# Antibody recognition of a P-II family nitrogen regulator

The target is a P-II family nitrogen regulator from Eubacteriales.

Target sequence: MKDTKYELLIVIANQGYSGLIMDAARSENAGGGTVIHAKGTGMERAEQFLGVSLAAEKEMVLIVIKREDKNRIMRAIMDQAGTASKARSVILSLPVTSTAGLRLLEDEEPEAGIEE

Starting antibody Fv, numbered sequentially along each chain: VH: EVQLQESGPSLVKPSQTLSLTCSVTGDVRKAKALSWIRKFPGNKLEYMGYIASRGSTFYHPSLKSRISITRDTSKNQHYLQLSSVTTEDTATYYCANHPLAYWGEGTLVTVSA VL: DIVLTQSPATLSVTPGDSVSLSCRASQSVGNALHWYQQKSHESPRLLIKYADVRMSGIPSRFSGSGSGTDFTLSINSVETEDFGMYFCQQSQQRLKTFGGGTKLEIK

The two are predicted to dock like this:
Amino acid sequence: MKDTKYELLIVIANQGYSGLIMDAARSENAGGGTVIHAKGTGMERAEQFLGVSLAAEKEMVLIVIKREDKNRIMRAIMDQAGTASKARSVILSLPVTSTAGLRLLEDEEPEAGIEE
Amino acid sequence: EVQLQESGPSLVKPSQTLSLTCSVTGDVRKAKALSWIRKFPGNKLEYMGYIASRGSTFYHPSLKSRISITRDTSKNQHYLQLSSVTTEDTATYYCANHPLAYWGEGTLVTVSA
Amino acid sequence: DIVLTQSPATLSVTPGDSVSLSCRASQSVGNALHWYQQKSHESPRLLIKYADVRMSGIPSRFSGSGSGTDFTLSINSVETEDFGMYFCQQSQQRLKTFGGGTKLEIK
Repeated sequence: MKDTKYELLIVIANQGYSGLIMDAARSENAGGGTVIHAKGTGMERAEQFLGVSLAAEKEMVLIVIKREDKNRIMRAIMDQAGTASKARSVILSLPVTSTAGLRLLEDEEPEAGIEE
Repeated sequence: EVQLQESGPSLVKPSQTLSLTCSVTGDVRKAKALSWIRKFPGNKLEYMGYIASRGSTFYHPSLKSRISITRDTSKNQHYLQLSSVTTEDTATYYCANHPLAYWGEGTLVTVSA
Repeated sequence: DIVLTQSPATLSVTPGDSVSLSCRASQSVGNALHWYQQKSHESPRLLIKYADVRMSGIPSRFSGSGSGTDFTLSINSVETEDFGMYFCQQSQQRLKTFGGGTKLEIK
């Protein structure tokens, strides 16, 4: 599988902190992100109170980044919005194997091509 | 502790380019990403834009055609250029780190014929 | 653009009074609302970040509350060094914006 120069960060945090996450990421050259409203599961104590599943209100922030920036961006997010903060962010990174239609706002590069 | 200091001319004529320098001393790691903000007469603050730690920029849409934020990392200096100024650009100009926790002293720039 | 509306524009008080300053956003900013103090001939000083987190070195008489669109800065027992301008600022969007300010002055 051919590896691109991009990574996808998936940041899952308490609702209301997507601004903090994106602000931290932008300080380390991230472009933009997409915010998805989400519910967390596994709230055992609250679920027992009602006899049904209750979800914690979360936001999932999807950020496509250059791989060379990954460690700086992840560090910036965790420093400002990590597990000890009220945002309680968790970050996963995935390699981006192919792109189509991708443009980063700060920089307009020709794509290297889509590989199969 | 990081310190920020603006410098540049205090008087600029209309249609010229306003050029300011922000010098960063002390713990420079706390100001790798840097913003410019201005305060108009009447206490109105306007965020002008930023330069991120590796050089990407964002500019206020109303200034985008006239503004340039750059830096020289070897000198720990950041620069603001604002072209084609008018008297409406008269303001006190500040540099500040991201996330706007440490601010410079500010420098008043008057645009007058 | 997210417009922040601060009220009142001016607040005249006697030292020892307790006061509340309001900041209202034109759309939700989550918790990304910050409070600054600016005294004459000084730079803005960050007091409260993210609605309710007091910065190190800021006296405990300052506190923040609110989320979404309505935010309050409270000063319990105003001291003479507290007089000056107070601004709110949002960082929910990349284009940061500031409120018009509240002047806290001696009655």

All structures and binding outcomes described here come from computation, and none has been measured.

## CDR-L1 and the target's G16–Y17 loop

The first design combines VL G30E+N31L. VL G30 only grazes target G16, while VL N31 makes a backbone hydrogen bond with G16 and both hydrogen-bonds to and rests against target Y17. The pair is predicted to strengthen binding, and this design becomes the incumbent. The glutamate lies against G16 and hydrogen-bonds to target S18, despite the nearby negative charge of target E59. The leucine covers G16 and Y17. Either the added polar contact or the nonpolar packing could account for the gain.

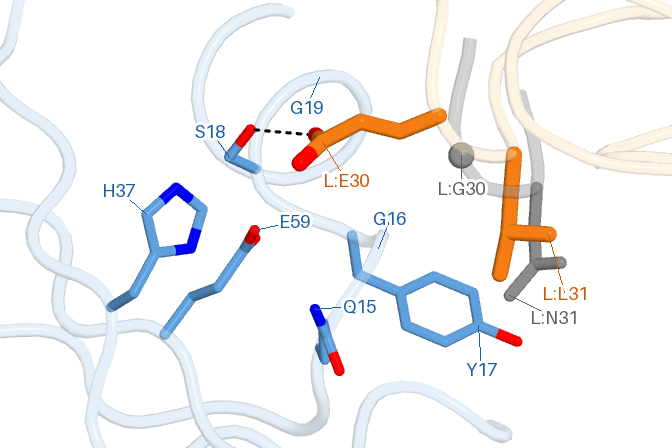
VL G30E+N31L near target G16, Y17, S18 and E59, with old side chains gray, new ones orange and target residues blue. These views use one predicted model apiece and draw its polar contacts as dashes; the text goes by what most predictions agree on, which may be fewer bonds.

VL L31T replaces the leucine that lies across target G16 and Y17. Predicted binding is reduced. Threonine still touches Y17 and hydrogen-bonds to the G16 backbone, but it no longer packs against G16. Leucine's larger nonpolar surface probably serves this loop better than the added hydrogen bonding.

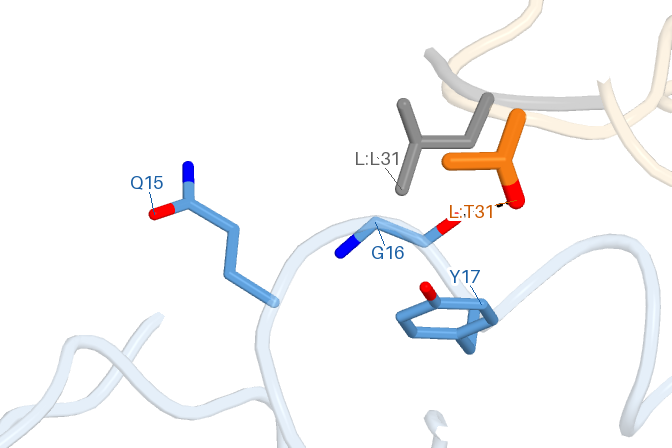
VL L31T beside target Q15, G16 and Y17.

## CDR-H2 around target N29 and the light chain near Y17 and K86

In VH A52I+R54W, both mutations fall in CDR-H2. VH A52 sits against target S27 and N29. VH R54 forms salt bridges with target E68 and D69, hydrogen-bonds through its backbone to N29, and leans on target R72 despite their shared charge. The design comes out far behind in the prediction, with no reliable placement on the target. Crowding by isoleucine and loss of the arginine's charge are both plausible causes.

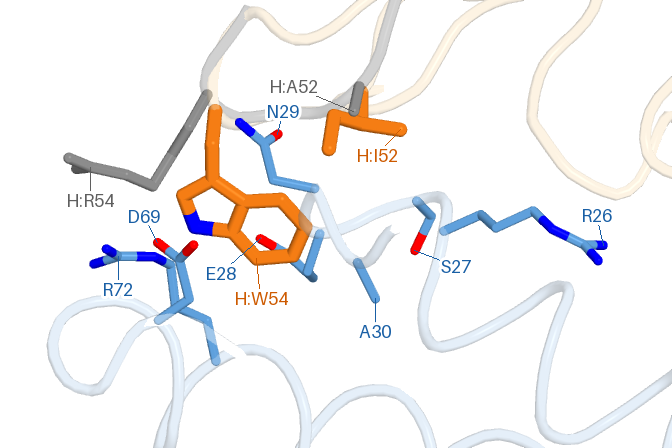
VH A52I+R54W laid onto the incumbent's pose, near target S27, N29, D69 and R72.

VH R54E reverses the charge of the residue that pairs with target E68 and D69. This is predicted to weaken binding. Glutamate forms a salt bridge with target R72 and touches N29, but it gives up the acidic partners and the backbone hydrogen bond, and it approaches target E28. The neighborhood is mostly acidic, which may explain why pairing with R72 does not compensate.

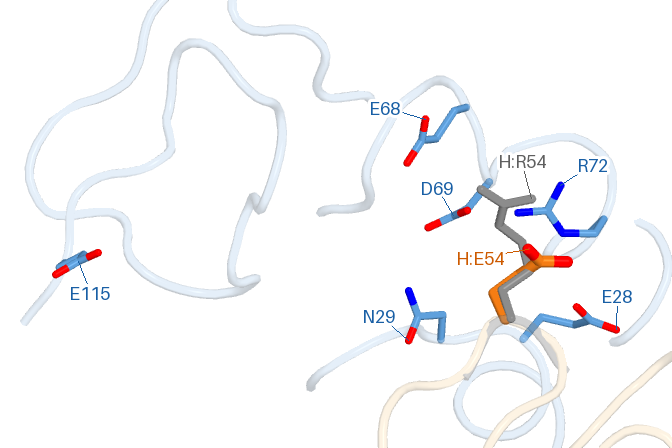
VH R54E among target E28, N29, E68, D69 and R72.

VL L31R+D52E alters the leucine on target G16 and Y17 together with the aspartate that forms a salt bridge to target K86. The combination is predicted to destabilize the complex severely, and the model finds no dependable binding arrangement. Arginine may be a poor substitute for nonpolar packing, or the longer acid may be misplaced for K86, but the effects cannot be separated.

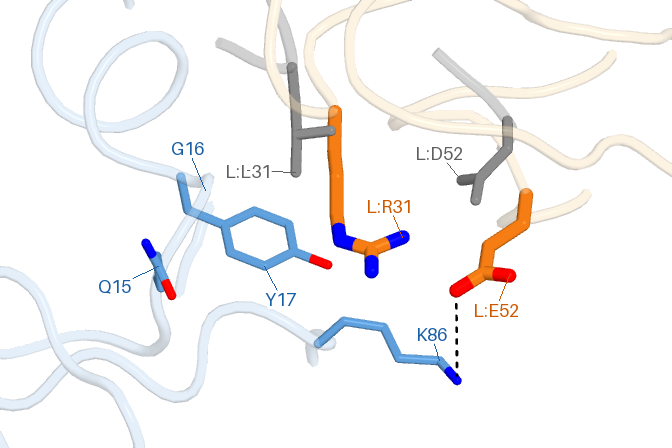
VL L31R+D52E with target G16, Y17 and K86.

VH R54K exchanges the arginine facing target E68 and D69 for the other strongly basic residue. Predicted binding is essentially unchanged, and the incumbent keeps its arginine. Lysine preserves the backbone hydrogen bond to target N29 and the contact with R72, while finding a different salt-bridge partner in target E115. Taken with the glutamate result, this suggests that positive charge matters more here than the particular partner.

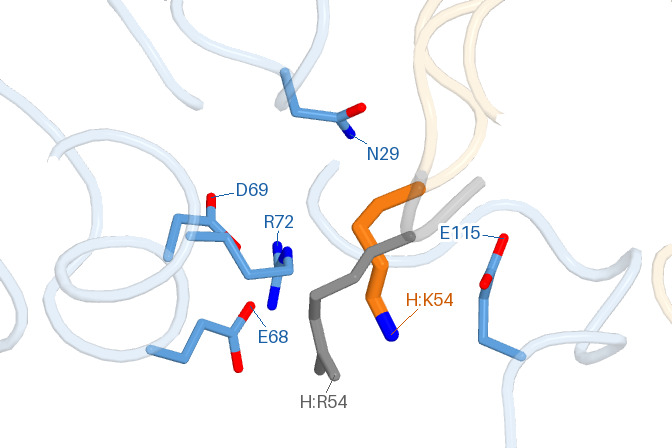
VH R54K among target N29, E68, D69, R72 and E115.

## Polar contacts at target S18 and R26–N29

The next design is VH S53T+VL E30Q. VH S53 hydrogen-bonds to target E28 and, backbone to backbone, to S27. VL E30 touches target G16 and bonds to S18, close to E59. The pair comes out behind in the prediction. Threonine keeps serine's bonds and adds packing on E28, while glutamine keeps the S18 bond and replaces the like-charge approach to E59 with a hydrogen bond. These apparently favorable contacts do not explain the loss.

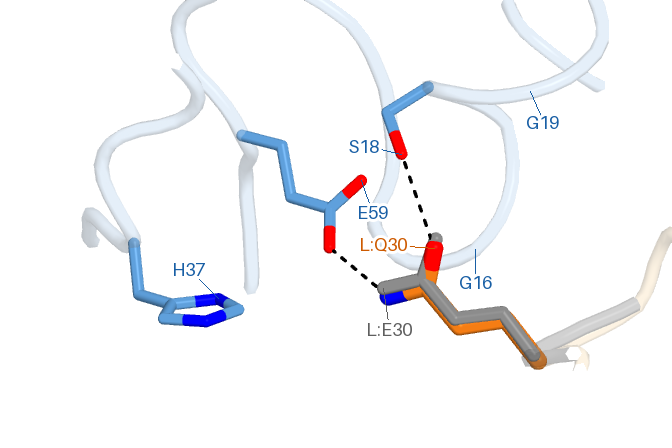
VL E30Q near target G16, S18 and E59.

VL R94Q removes a positive charge from a CDR-L3 residue that rests on target R26. Predicted binding stays about the same, so the mutation is not adopted here. Glutamine maintains the R26 contact, which evidently does not require arginine. Elsewhere, VH H98 loses a hydrogen bond to target D23, possibly offsetting any benefit from separating the two positive charges.

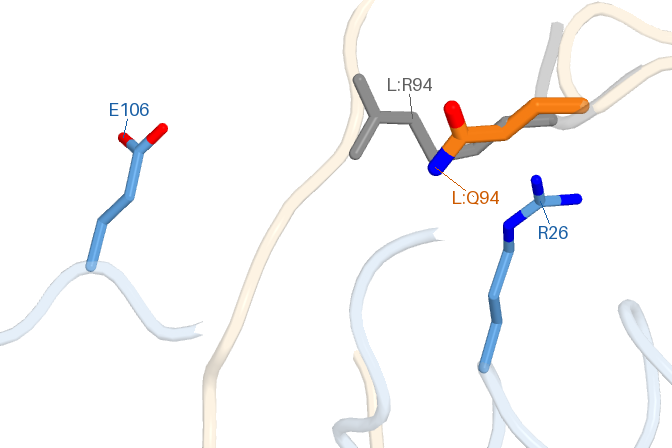
VL R94Q with target R26 and E106.

VH A52S+VL L31F changes two packing residues: the alanine against target S27 and N29, and the leucine against target G16 and Y17. Together they are predicted to weaken binding. Phenylalanine touches the same residues as leucine. Serine trades alanine's packing for a hydrogen bond to N29, and neighboring VH R54 loses both its backbone bond to N29 and its packing on target R72. A disturbed CDR-H2 may be responsible, although the phenylalanine could also contribute.

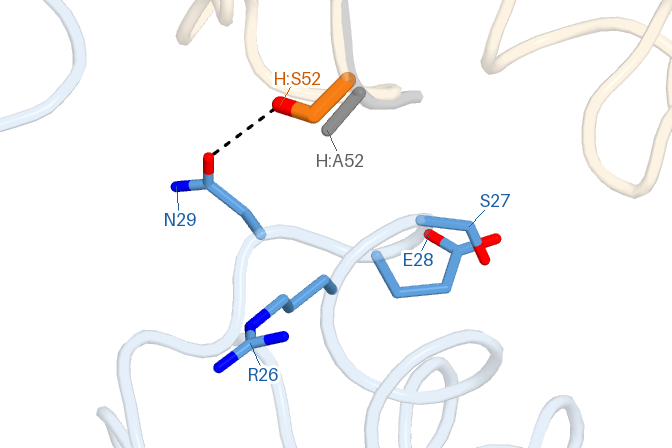
VH A52S beside target R26, S27, E28 and N29.

## The target helix from L20 to S27 and its flanks

VH P99F replaces a CDR-H3 proline that makes only glancing contact with target D23 and Q80. The mutation is predicted to stabilize the complex, and the design becomes the incumbent. Phenylalanine packs against target D23, A24 and Q80, spanning two helices. Its broad ring probably covers surface that the compact proline leaves unused.

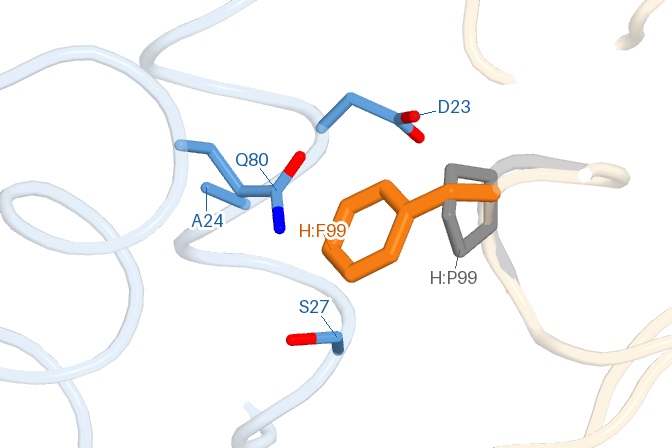
VH P99F against target D23, A24, S27 and Q80.

VH A52Q puts a longer, polar side chain in place of the methyl group on target S27 and N29. Predicted binding is reduced. Glutamine hydrogen-bonds to the backbone of target R26 and A30 and packs on R26 and N29, but the S27 contact disappears, as does the backbone bond from VH R54 to N29. As in the serine design, new hydrogen bonding seems to come at the expense of the loop's existing fit.

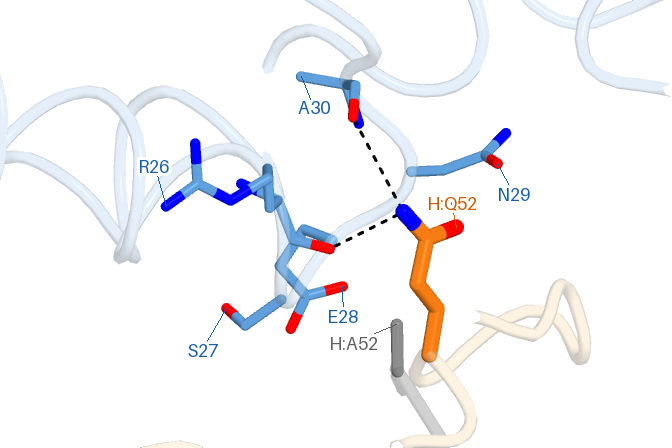
VH A52Q near target R26, S27, N29 and A30.

VH Y50K+VL Y50H replaces a tyrosine in each chain. The VH tyrosine just brushes target R26, whereas the VL tyrosine lies against target Y17 and L20. This design falls far behind in the prediction. Lysine hydrogen-bonds to the R26 backbone, and histidine retains L20 but loses Y17. VH S56 gains a hydrogen bond to target N29, while VH A52 loses contact with S27. Reduced aromatic packing and a positive charge placed near R26 are both possible causes.

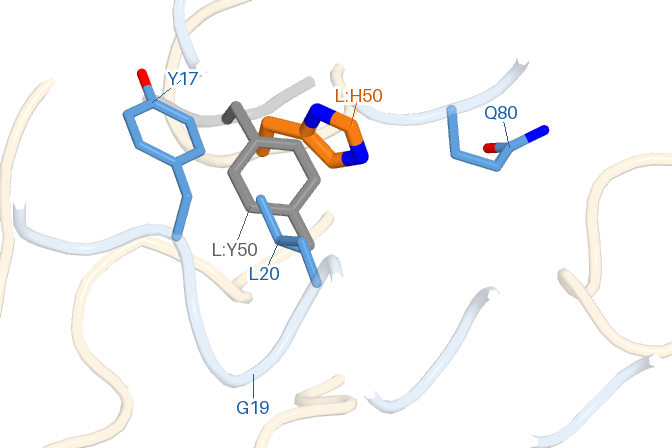
VL Y50H near target Y17, G19, L20 and Q80.

VL A32S+R94Q pairs a mutation at an alanine with no persistent target contact with a return to the arginine that rests on the like-charged target R26. Predicted binding is improved, and both mutations enter the incumbent. Serine lightly touches target G19 and L20, and glutamine keeps the R26 packing without the repulsion. VL Q92 gains a hydrogen bond to target S18, while VH R54 stops packing on N29. Because VL R94Q alone was neutral in an earlier incumbent, the serine or the combination may matter, but the serine is not tested separately.

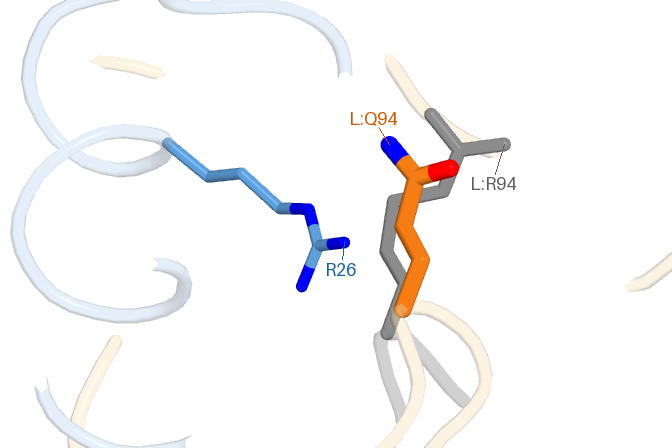
VL R94Q beside target R26.

## CDR-H2 at target N29 and CDR-L3 at D23

VH S56G removes a small side chain that touches target N29. Predicted binding is about level, and the incumbent keeps serine. Glycine hydrogen-bonds to N29 through its backbone, which may make up for the lost packing.

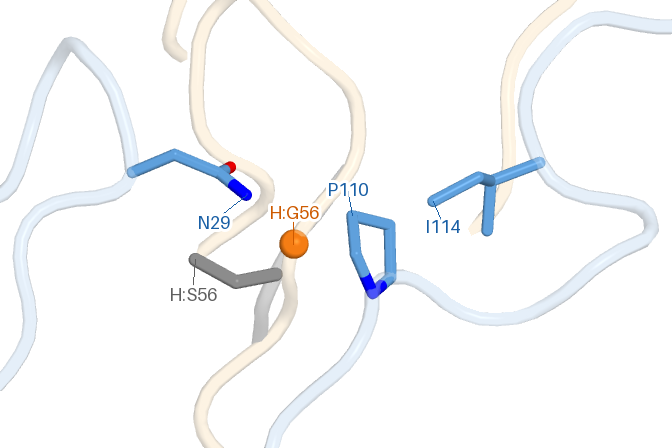
VH S56G with target N29, P110 and I114.

VH A52Q+VL K96N changes the alanine on target S27 and N29 along with the lysine that forms a salt bridge to target D23. The pair is predicted to weaken binding greatly. Glutamine again reaches the backbone of target R26 and A30, while asparagine makes no lasting contact. VH R54 gains packing on N29 and VH F99 on S27, but the contacts of VH S56 with N29, VH H98 with R26 and VL Q92 with S18 are lost. VH A52Q alone cost less in an earlier incumbent, suggesting that losing the D23 salt bridge adds to the penalty.

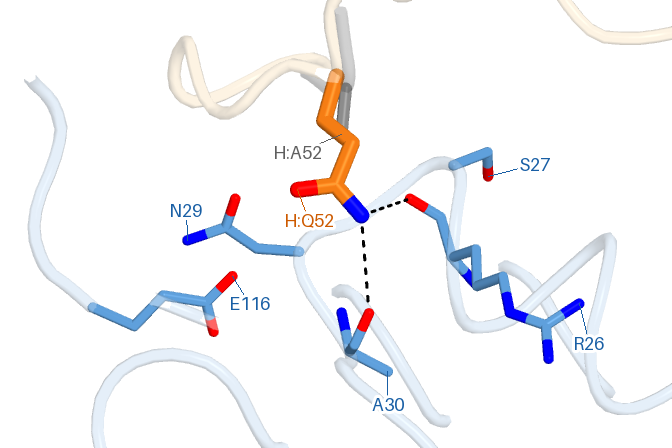
VH A52Q near target R26, S27, N29 and A30.

## The interface as a whole

The best design carries VH P99F and VL G30E+N31L+A32S+R94Q. It comes out far ahead of the starting antibody in the prediction, with a confidently modelled interface.

Its sequence: VH: EVQLQESGPSLVKPSQTLSLTCSVTGDVRKAKALSWIRKFPGNKLEYMGYIASRGSTFYHPSLKSRISITRDTSKNQHYLQLSSVTTEDTATYYCANHFLAYWGEGTLVTVSA VL: DIVLTQSPATLSVTPGDSVSLSCRASQSVELSLHWYQQKSHESPRLLIKYADVRMSGIPSRFSGSGSGTDFTLSINSVETEDFGMYFCQQSQQQLKTFGGGTKLEIK

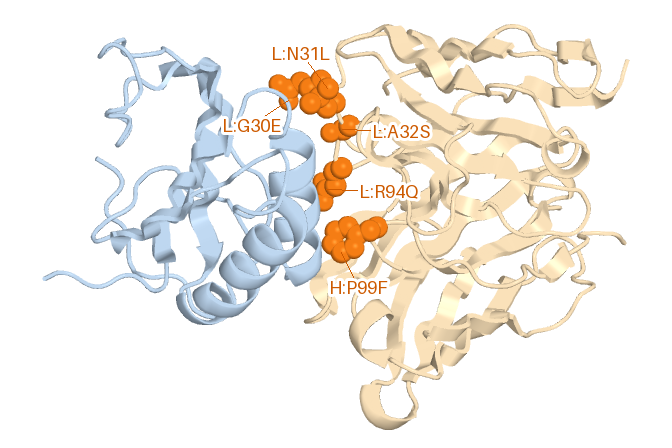
The whole final complex, with the target pale blue, the antibody pale orange and side chains that differ from the start as orange spheres.

The predictions favor a binder that covers the target helix around D23–S27 and holds the loops on either side. At the center, they favor an aromatic ring at VH 99 across target D23, A24 and Q80, with VH H98 hydrogen-bonding to D23 and VL K96 pairing with its charge.

On the target's N29 side, the preference is for a small alanine at VH 52, retention of VH S53, and arginine or lysine at VH 54. VH 56 tolerates serine or glycine. On the G16–Y17 side, leucine is favored over threonine at VL 31, with VL E30 and Q92 bonding to target S18, VL Y50 on L20 and VL D52 paired with K86. VL S32 and Q94 are supported as a pair.

The predictions argue against an acid at VH 54 and a longer polar residue at VH 52. With less certainty, since the evidence comes from combined mutations, they also discourage replacing both tyrosines at position 50, putting arginine at VL 31 or removing the charge of VL K96. On this surface, extra hydrogen bonds repeatedly fail to improve predicted binding when they displace existing packing.